# Designing a minibinder for archaeal translation initiation factor 2 subunit beta

Target sequence: MAEEYDYNKLLEKARKQLPDKVFKHERLEMPKLSSLIEGNRTFVKRFTDATSIIRRDSKHVMKYLAKELGSQANMEGTSAVFQGKFGSYTINTKFAKYVDLYVLCTECKKPDTTLIKENRMTFVKCEACGAKKHVDEIK

Starting binder sequence: MSKEEVLEILKELKEIGNKELVDEIIEEVKKGMSVYFALYYLYNYEEDFGEGFKEIFERLKKLQ

All structures and changes in binding described here come from computation rather than measurement.

## Trial 1: Y41H

Y41H, in the binder's third helix, is predicted to be strongly beneficial. With Tyr41, the starting design has no reliable modelled placement on the target. His41 rests against the target's Asn92, Thr93 and Ala96 and hydrogen-bonds to Thr93, suggesting that a compact polar ring suits this partly polar helical surface. The variant becomes the best design so far.

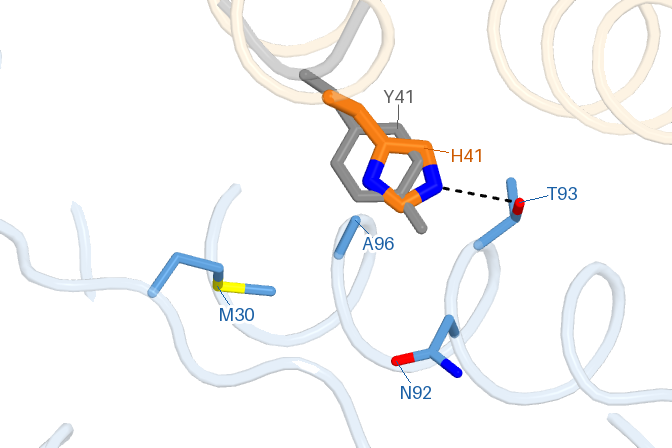
Y41H beside target Met30, Asn92, Thr93 and Ala96, with the old side chain in gray, the new one in orange and target residues in blue. Dashes in these pictures mark polar contacts in a single prediction; the text follows the consensus of the predictions, so the two can differ.

## Trial 2: I25V + Y36H

I25V + Y36H is computed to be favorable. In the binder's second helix, Val25 only grazes target Thr93, as Ile25 did. In the third, position 36 trades contact with target Phe23 for Val22, while binder Phe37 loses target Met30. These contacts do not explain the gain, and neither mutation can be credited alone. Both are carried forward.

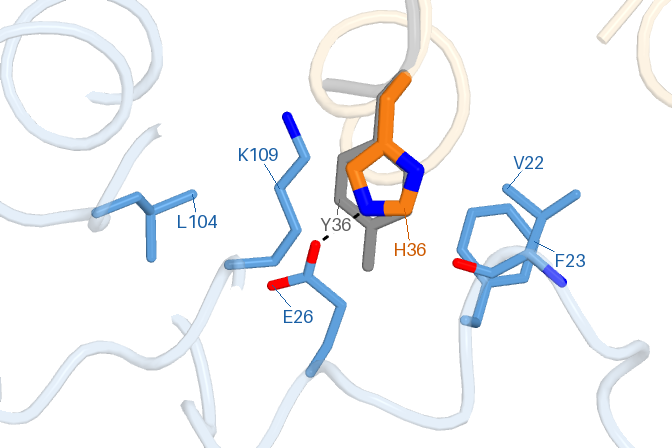
Y36H with target Val22, Phe23, Glu26, Leu104 and Lys109.

## Trial 3: S34E + L39Y

The calculation strongly disfavors S34E + L39Y. Binder Ser34, in a loop, hydrogen-bonds to target Asp100 through both backbone and side chain. Glu34 keeps only the backbone bond and sets an acid against an acid, a plausible penalty. Tyr39 also loses Leu39's light contact with target Phe23, and binder Tyr40 loses its bond to the backbone of target Leu28. Either mutation could be responsible, and both are dropped.

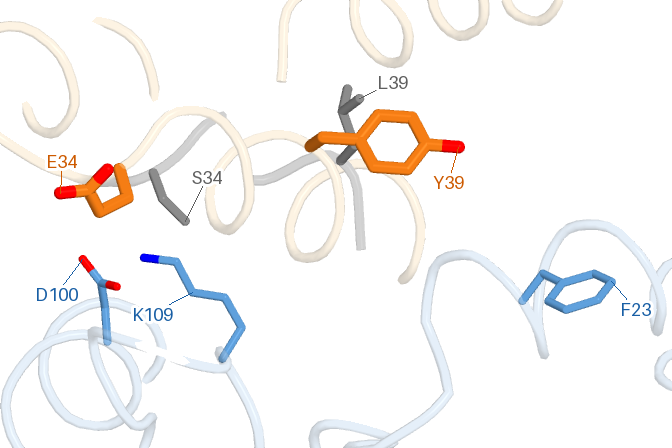
S34E + L39Y with target Phe23, Asp100 and Lys109.

## Trial 4: E24I

The E24I variant is predicted to bind more weakly. Glu24, in the binder's second helix, lies against target Thr90 and Thr93 and hydrogen-bonds to Thr90. Ile24 touches both threonines and reaches target Tyr89, but cannot make that bond. The extra nonpolar contact apparently fails to compensate, so Glu24 stays.

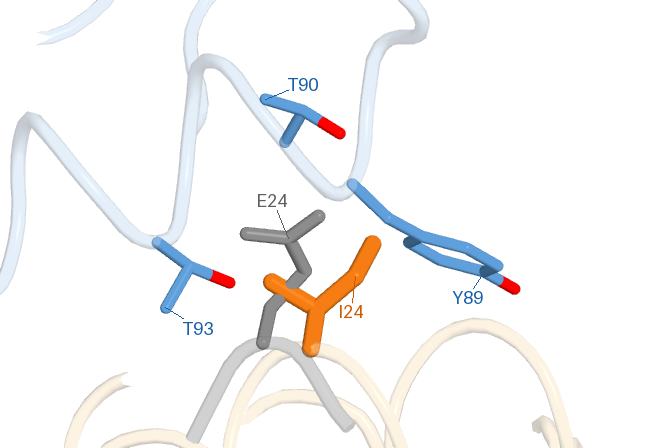
E24I with target Tyr89, Thr90 and Thr93.

## Trial 5: K31N

K31N is predicted to be neutral. Lys31, in the binder's second helix, sits near the like charge of target Lys94. Asn31 removes that pairing and makes a backbone hydrogen bond to target Lys97. The repulsion may cost little because flexible lysines can turn toward water. The mutation is not kept.

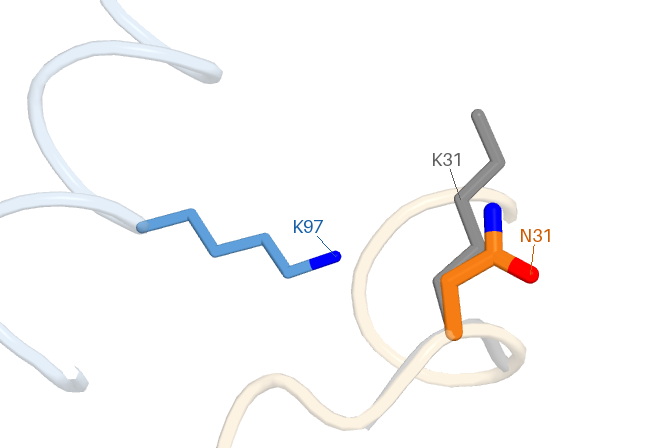
K31N with target Lys97.

## Trial 6: L21F + E58K

L21F + E58K leaves predicted binding about the same. Phe21, in the binder's second helix, leans on target Tyr89 as Leu21 does, while position 58 has no lasting target contact with either residue. Binder Asp48 gains packing against Tyr89, but binder Glu20 loses it, and Glu24 and Glu28 lose their packing against target Thr93. The larger ring seems to be accommodated without net benefit, and neither mutation is retained.

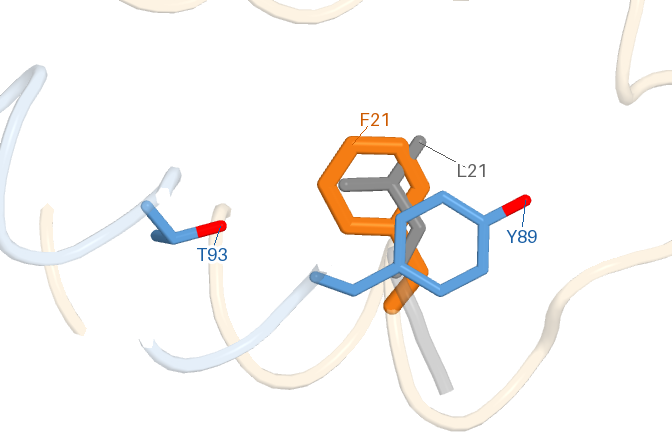
L21F with target Tyr89 and Thr93.

## Trial 7: E28G + K31Y

The calculation is essentially indifferent to E28G + K31Y. Binder Glu28 forms salt bridges with target Lys94 and Lys97, but also lies near the acidic target Glu68. Gly28 gives up attraction and repulsion alike, while Tyr31 makes a backbone hydrogen bond to Lys97. Binder Glu24 shifts from bonding target Thr90 to pairing with Lys94, and binder Glu20 takes over at Thr90. This reshuffling may offset the losses. The pair is set aside.

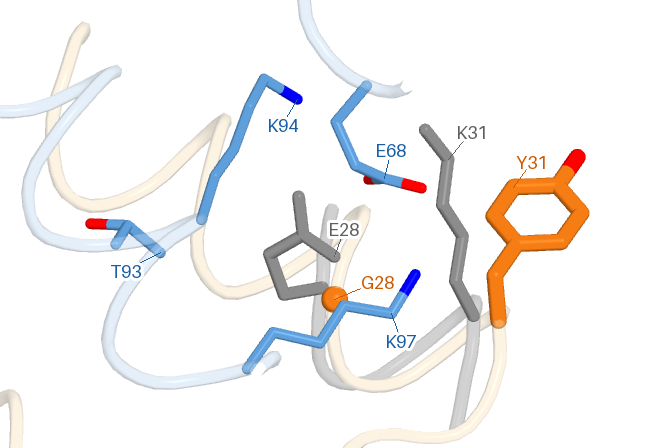
E28G + K31Y with target Glu68, Thr93, Lys94 and Lys97.

## Trial 8: L39I + H41L

L39I + H41L gives a much poorer predicted binder. Leu41 still touches target Thr93 and Ala96, but lacks histidine's hydrogen bond to Thr93 and its contact with Asn92. Ile39 loses the faint contact with target Phe23, and binder Met33 leaves target Ala96. The missing polar ring is a likely cause, although this trial cannot separate the mutations. Both are discarded.

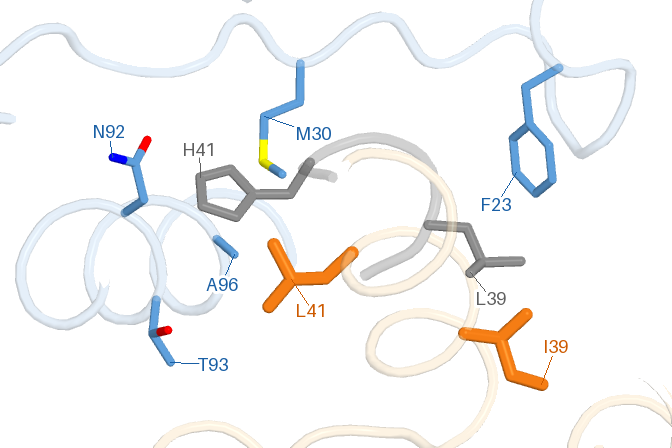
L39I + H41L with target Phe23, Met30, Asn92, Thr93 and Ala96.

## Trial 9: F37I

F37I is favored by the calculation. Phe37, in the binder's third helix, covers target Ala96, Val99, Asp100 and Leu104, and Ile37 keeps all but Val99 in this model. Nearby, binder Tyr40 gains contact with target Leu28, binder Asn44 bonds to the backbone of target Met30, and binder Tyr45 bonds to target Asn92. A smaller hydrophobic side chain may let the helix settle more closely. This is now the best design so far.

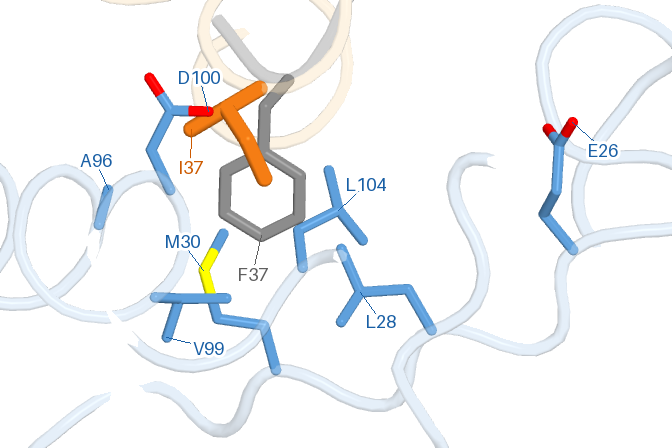
F37I with target Leu28, Met30, Ala96, Val99, Asp100 and Leu104.

## Trial 10: M1S + D48E

With M1S + D48E, the design is predicted to bind more tightly. Binder position 1 makes no persistent target contact before or after. Glu48, in the third helix, preserves Asp48's hydrogen bond to target Tyr89. Elsewhere, binder His36 reaches target Lys109 and binder Phe57 meets target Phe23, while Tyr45 loses its bond to target Asn92. The longer acid might allow better seating, but its effect is not isolated. Both mutations join the best design so far.

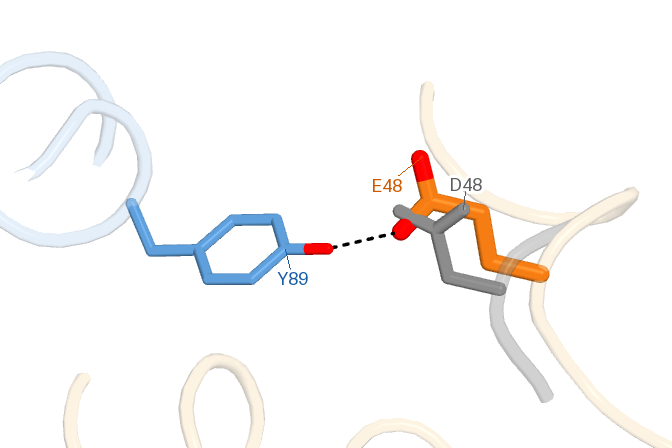
D48E with target Tyr89.

## Trial 11: Y45S

Y45S is computed to be highly unfavorable. Tyr45, in the binder's third helix, lies against target Lys32 and Tyr89. Ser45 hydrogen-bonds to Lys32 but loses that packing, and binder Asn44 loses its backbone bond to Lys32. A small hydroxyl side chain apparently cannot replace the ring's broad surface, so Tyr45 remains.

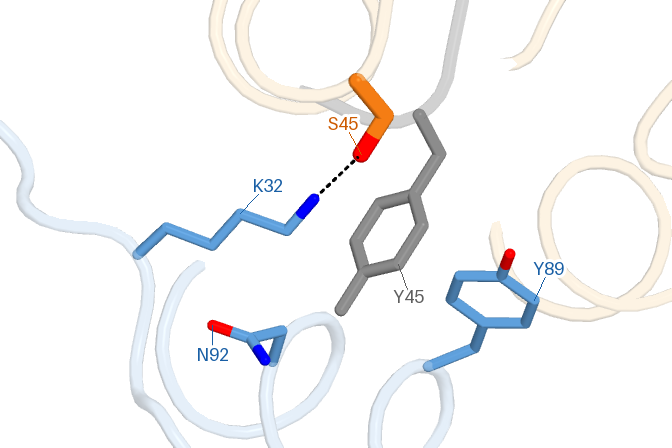
Y45S with target Lys32, Tyr89 and Asn92.

## Trial 12: H41T

H41T is predicted to be severely deleterious. Binder Thr41 merely brushes target Met30, Thr93 and Ala96, losing histidine's close fit and its hydrogen bond to Thr93. Given the results with tyrosine and leucine, the site seems to need the right reach and shape as well as polarity. His41 is retained.

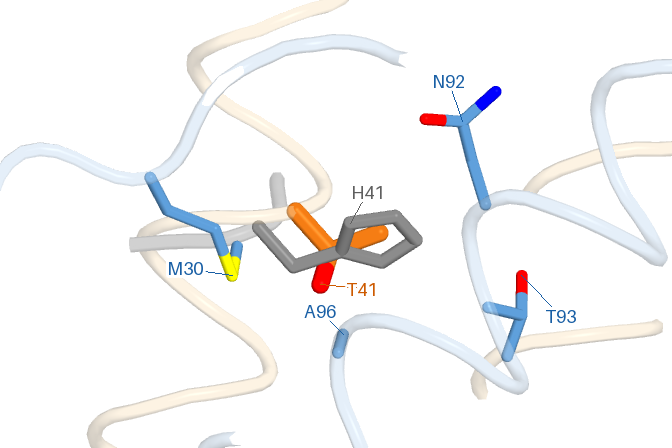
H41T with target Met30, Asn92, Thr93 and Ala96.

## Trial 13: K31T + E46Q

K31T + E46Q makes no appreciable difference to computed binding. Like asparagine and tyrosine before it, binder Thr31 removes the like-charge pairing with target Lys94 and bonds through its backbone to target Lys97. Gln46 just reaches target Lys16, whereas Glu46 has no stable contact. Position 31 appears tolerant, and neither mutation is adopted.

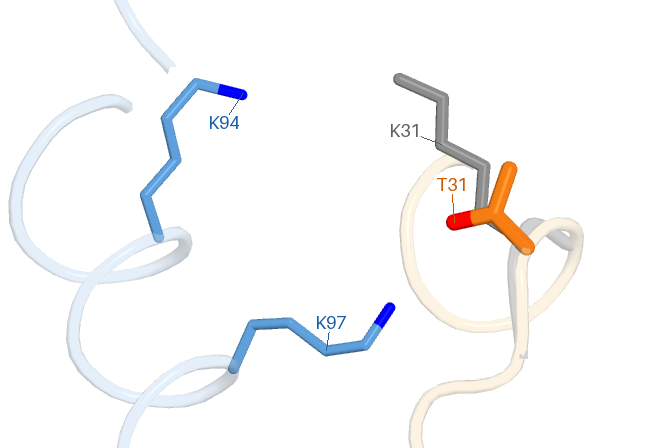
K31T with target Lys94 and Lys97.

## Trial 14: Y40N

Y40N is neutral in the calculation. Binder Tyr40 rests on Phe23 and Leu28 in a target loop, whereas Asn40 contacts Arg27 instead. Binder His36 also loses target Lys109, and binder Phe57 loses Phe23. The contacts do not show why these losses cost so little. Tyr40 stays.

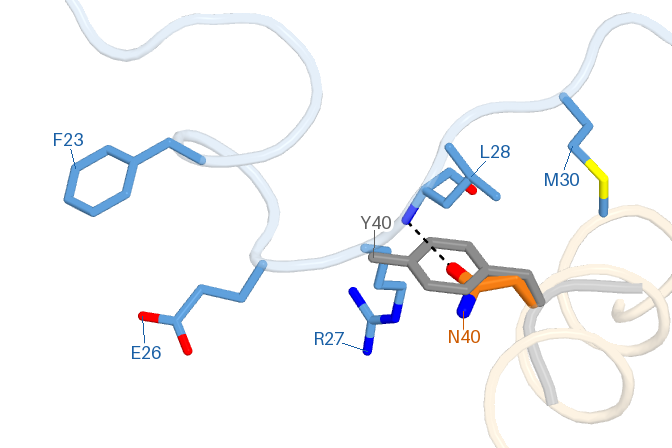
Y40N with target Phe23, Glu26, Arg27, Leu28 and Met30.

## Trial 15: L21R

The L21R variant is predicted to bind far more weakly. Binder Arg21 still lies against target Tyr89 and adds a backbone hydrogen bond with it. However, binder Asn18 loses its hydrogen bond and packing there, and Glu20 loses contact too. A long, charged side chain probably disrupts the cluster around this aromatic ring. The mutation is rejected.

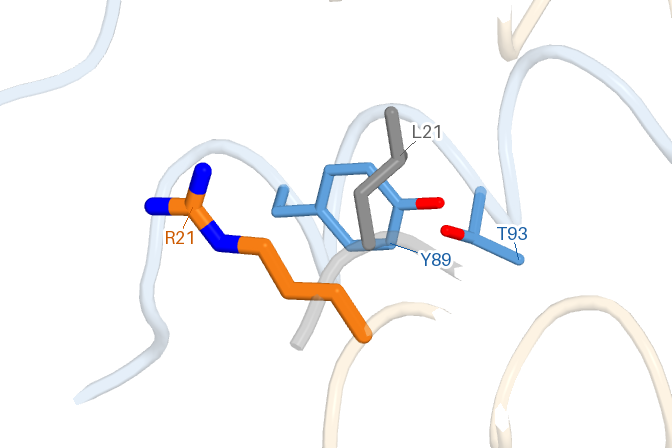
L21R with target Tyr89 and Thr93.

## Trial 16: E20H + L21V

E20H + L21V is disfavored by the calculation. Both binder positions still touch target Tyr89. Farther away, binder Glu28 loses packing against target Lys97 and binder Phe57 leaves target Phe23, though binder Tyr43 gains target Pro19. The shorter valine may fit less well, but His20 could also contribute. Neither is kept.

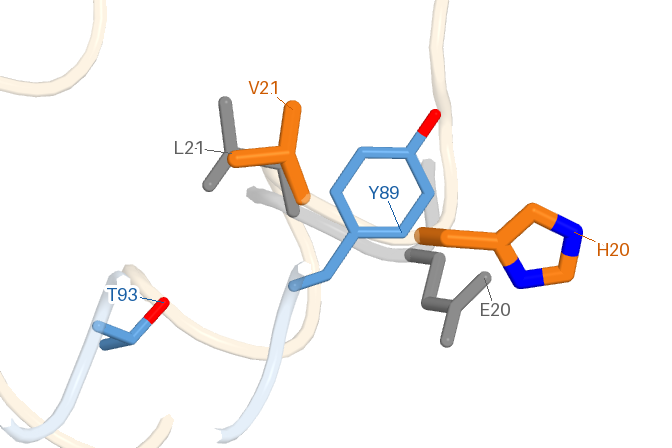
E20H + L21V with target Tyr89 and Thr93.

## Trial 17: L21I + S34G

L21I + S34G yields a poorer predicted binder. Binder Ile21 maintains contact with target Tyr89, while Gly34 keeps the backbone bond to target Asp100 but has no hydroxyl to bond with it. Binder Glu28 again loses packing against target Lys97. Either the missing hydroxyl or branching near the backbone at position 21, which isoleucine shares with valine, could explain the decline. The pair is dropped.

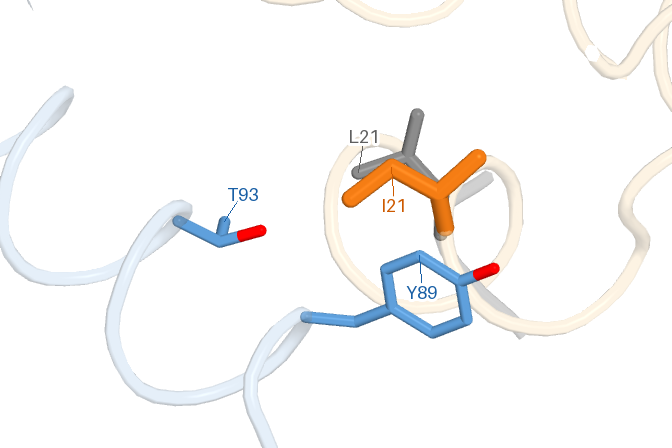
L21I with target Tyr89 and Thr93.

## The final design

The best design overall comes from trial 10 and combines M1S, I25V, Y36H, F37I, Y41H and D48E. It is a far better predicted binder than the start, and its interface is modelled with confidence.

Final binder sequence: SSKEEVLEILKELKEIGNKELVDEVIEEVKKGMSVHIALYHLYNYEEEFGEGFKEIFERLKKLQ

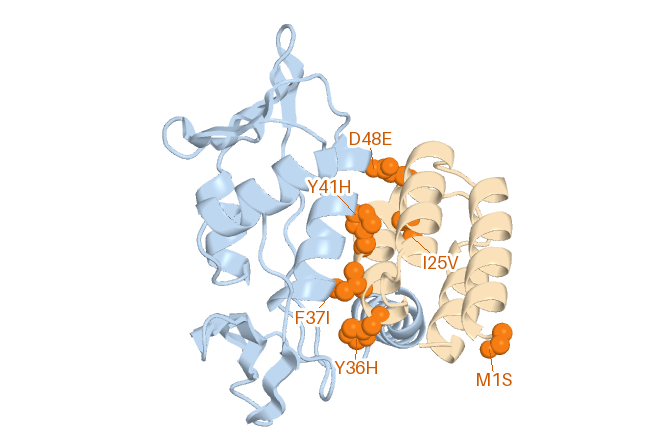
The whole final complex, with the target in pale blue, the binder in pale orange and side chains that differ from the start as orange spheres.

## What this target wants from a binder

The predictions favor a binder whose second and third helices engage the target helix carrying Tyr89 to Asp100, along with neighboring loops. Binder His41 is central, supplying a compact ring that hydrogen-bonds to target Thr93. Binder position 45 favors tyrosine's broad surface between target Lys32 and Tyr89, and position 37 prefers isoleucine to phenylalanine near target Ala96 and Leu104.

Against target Tyr89, the predictions favor leucine at binder position 21, with phenylalanine apparently tolerated, and the best design has a hydrogen-bonding glutamate at 48. They also support keeping binder Glu24 for target Thr90 and, less conclusively, Ser34 for target Asp100 and Leu39 for target Phe23. Binder position 31 accepts varied side chains, and position 40 tolerates asparagine.

The calculations argue against tyrosine or threonine at binder position 41, serine at 45, arginine at 21 and isoleucine at 24. Leucine at 41, glutamate or glycine at 34, tyrosine or isoleucine at 39, and valine or isoleucine at 21 are also suspect, although each appears only alongside another mutation.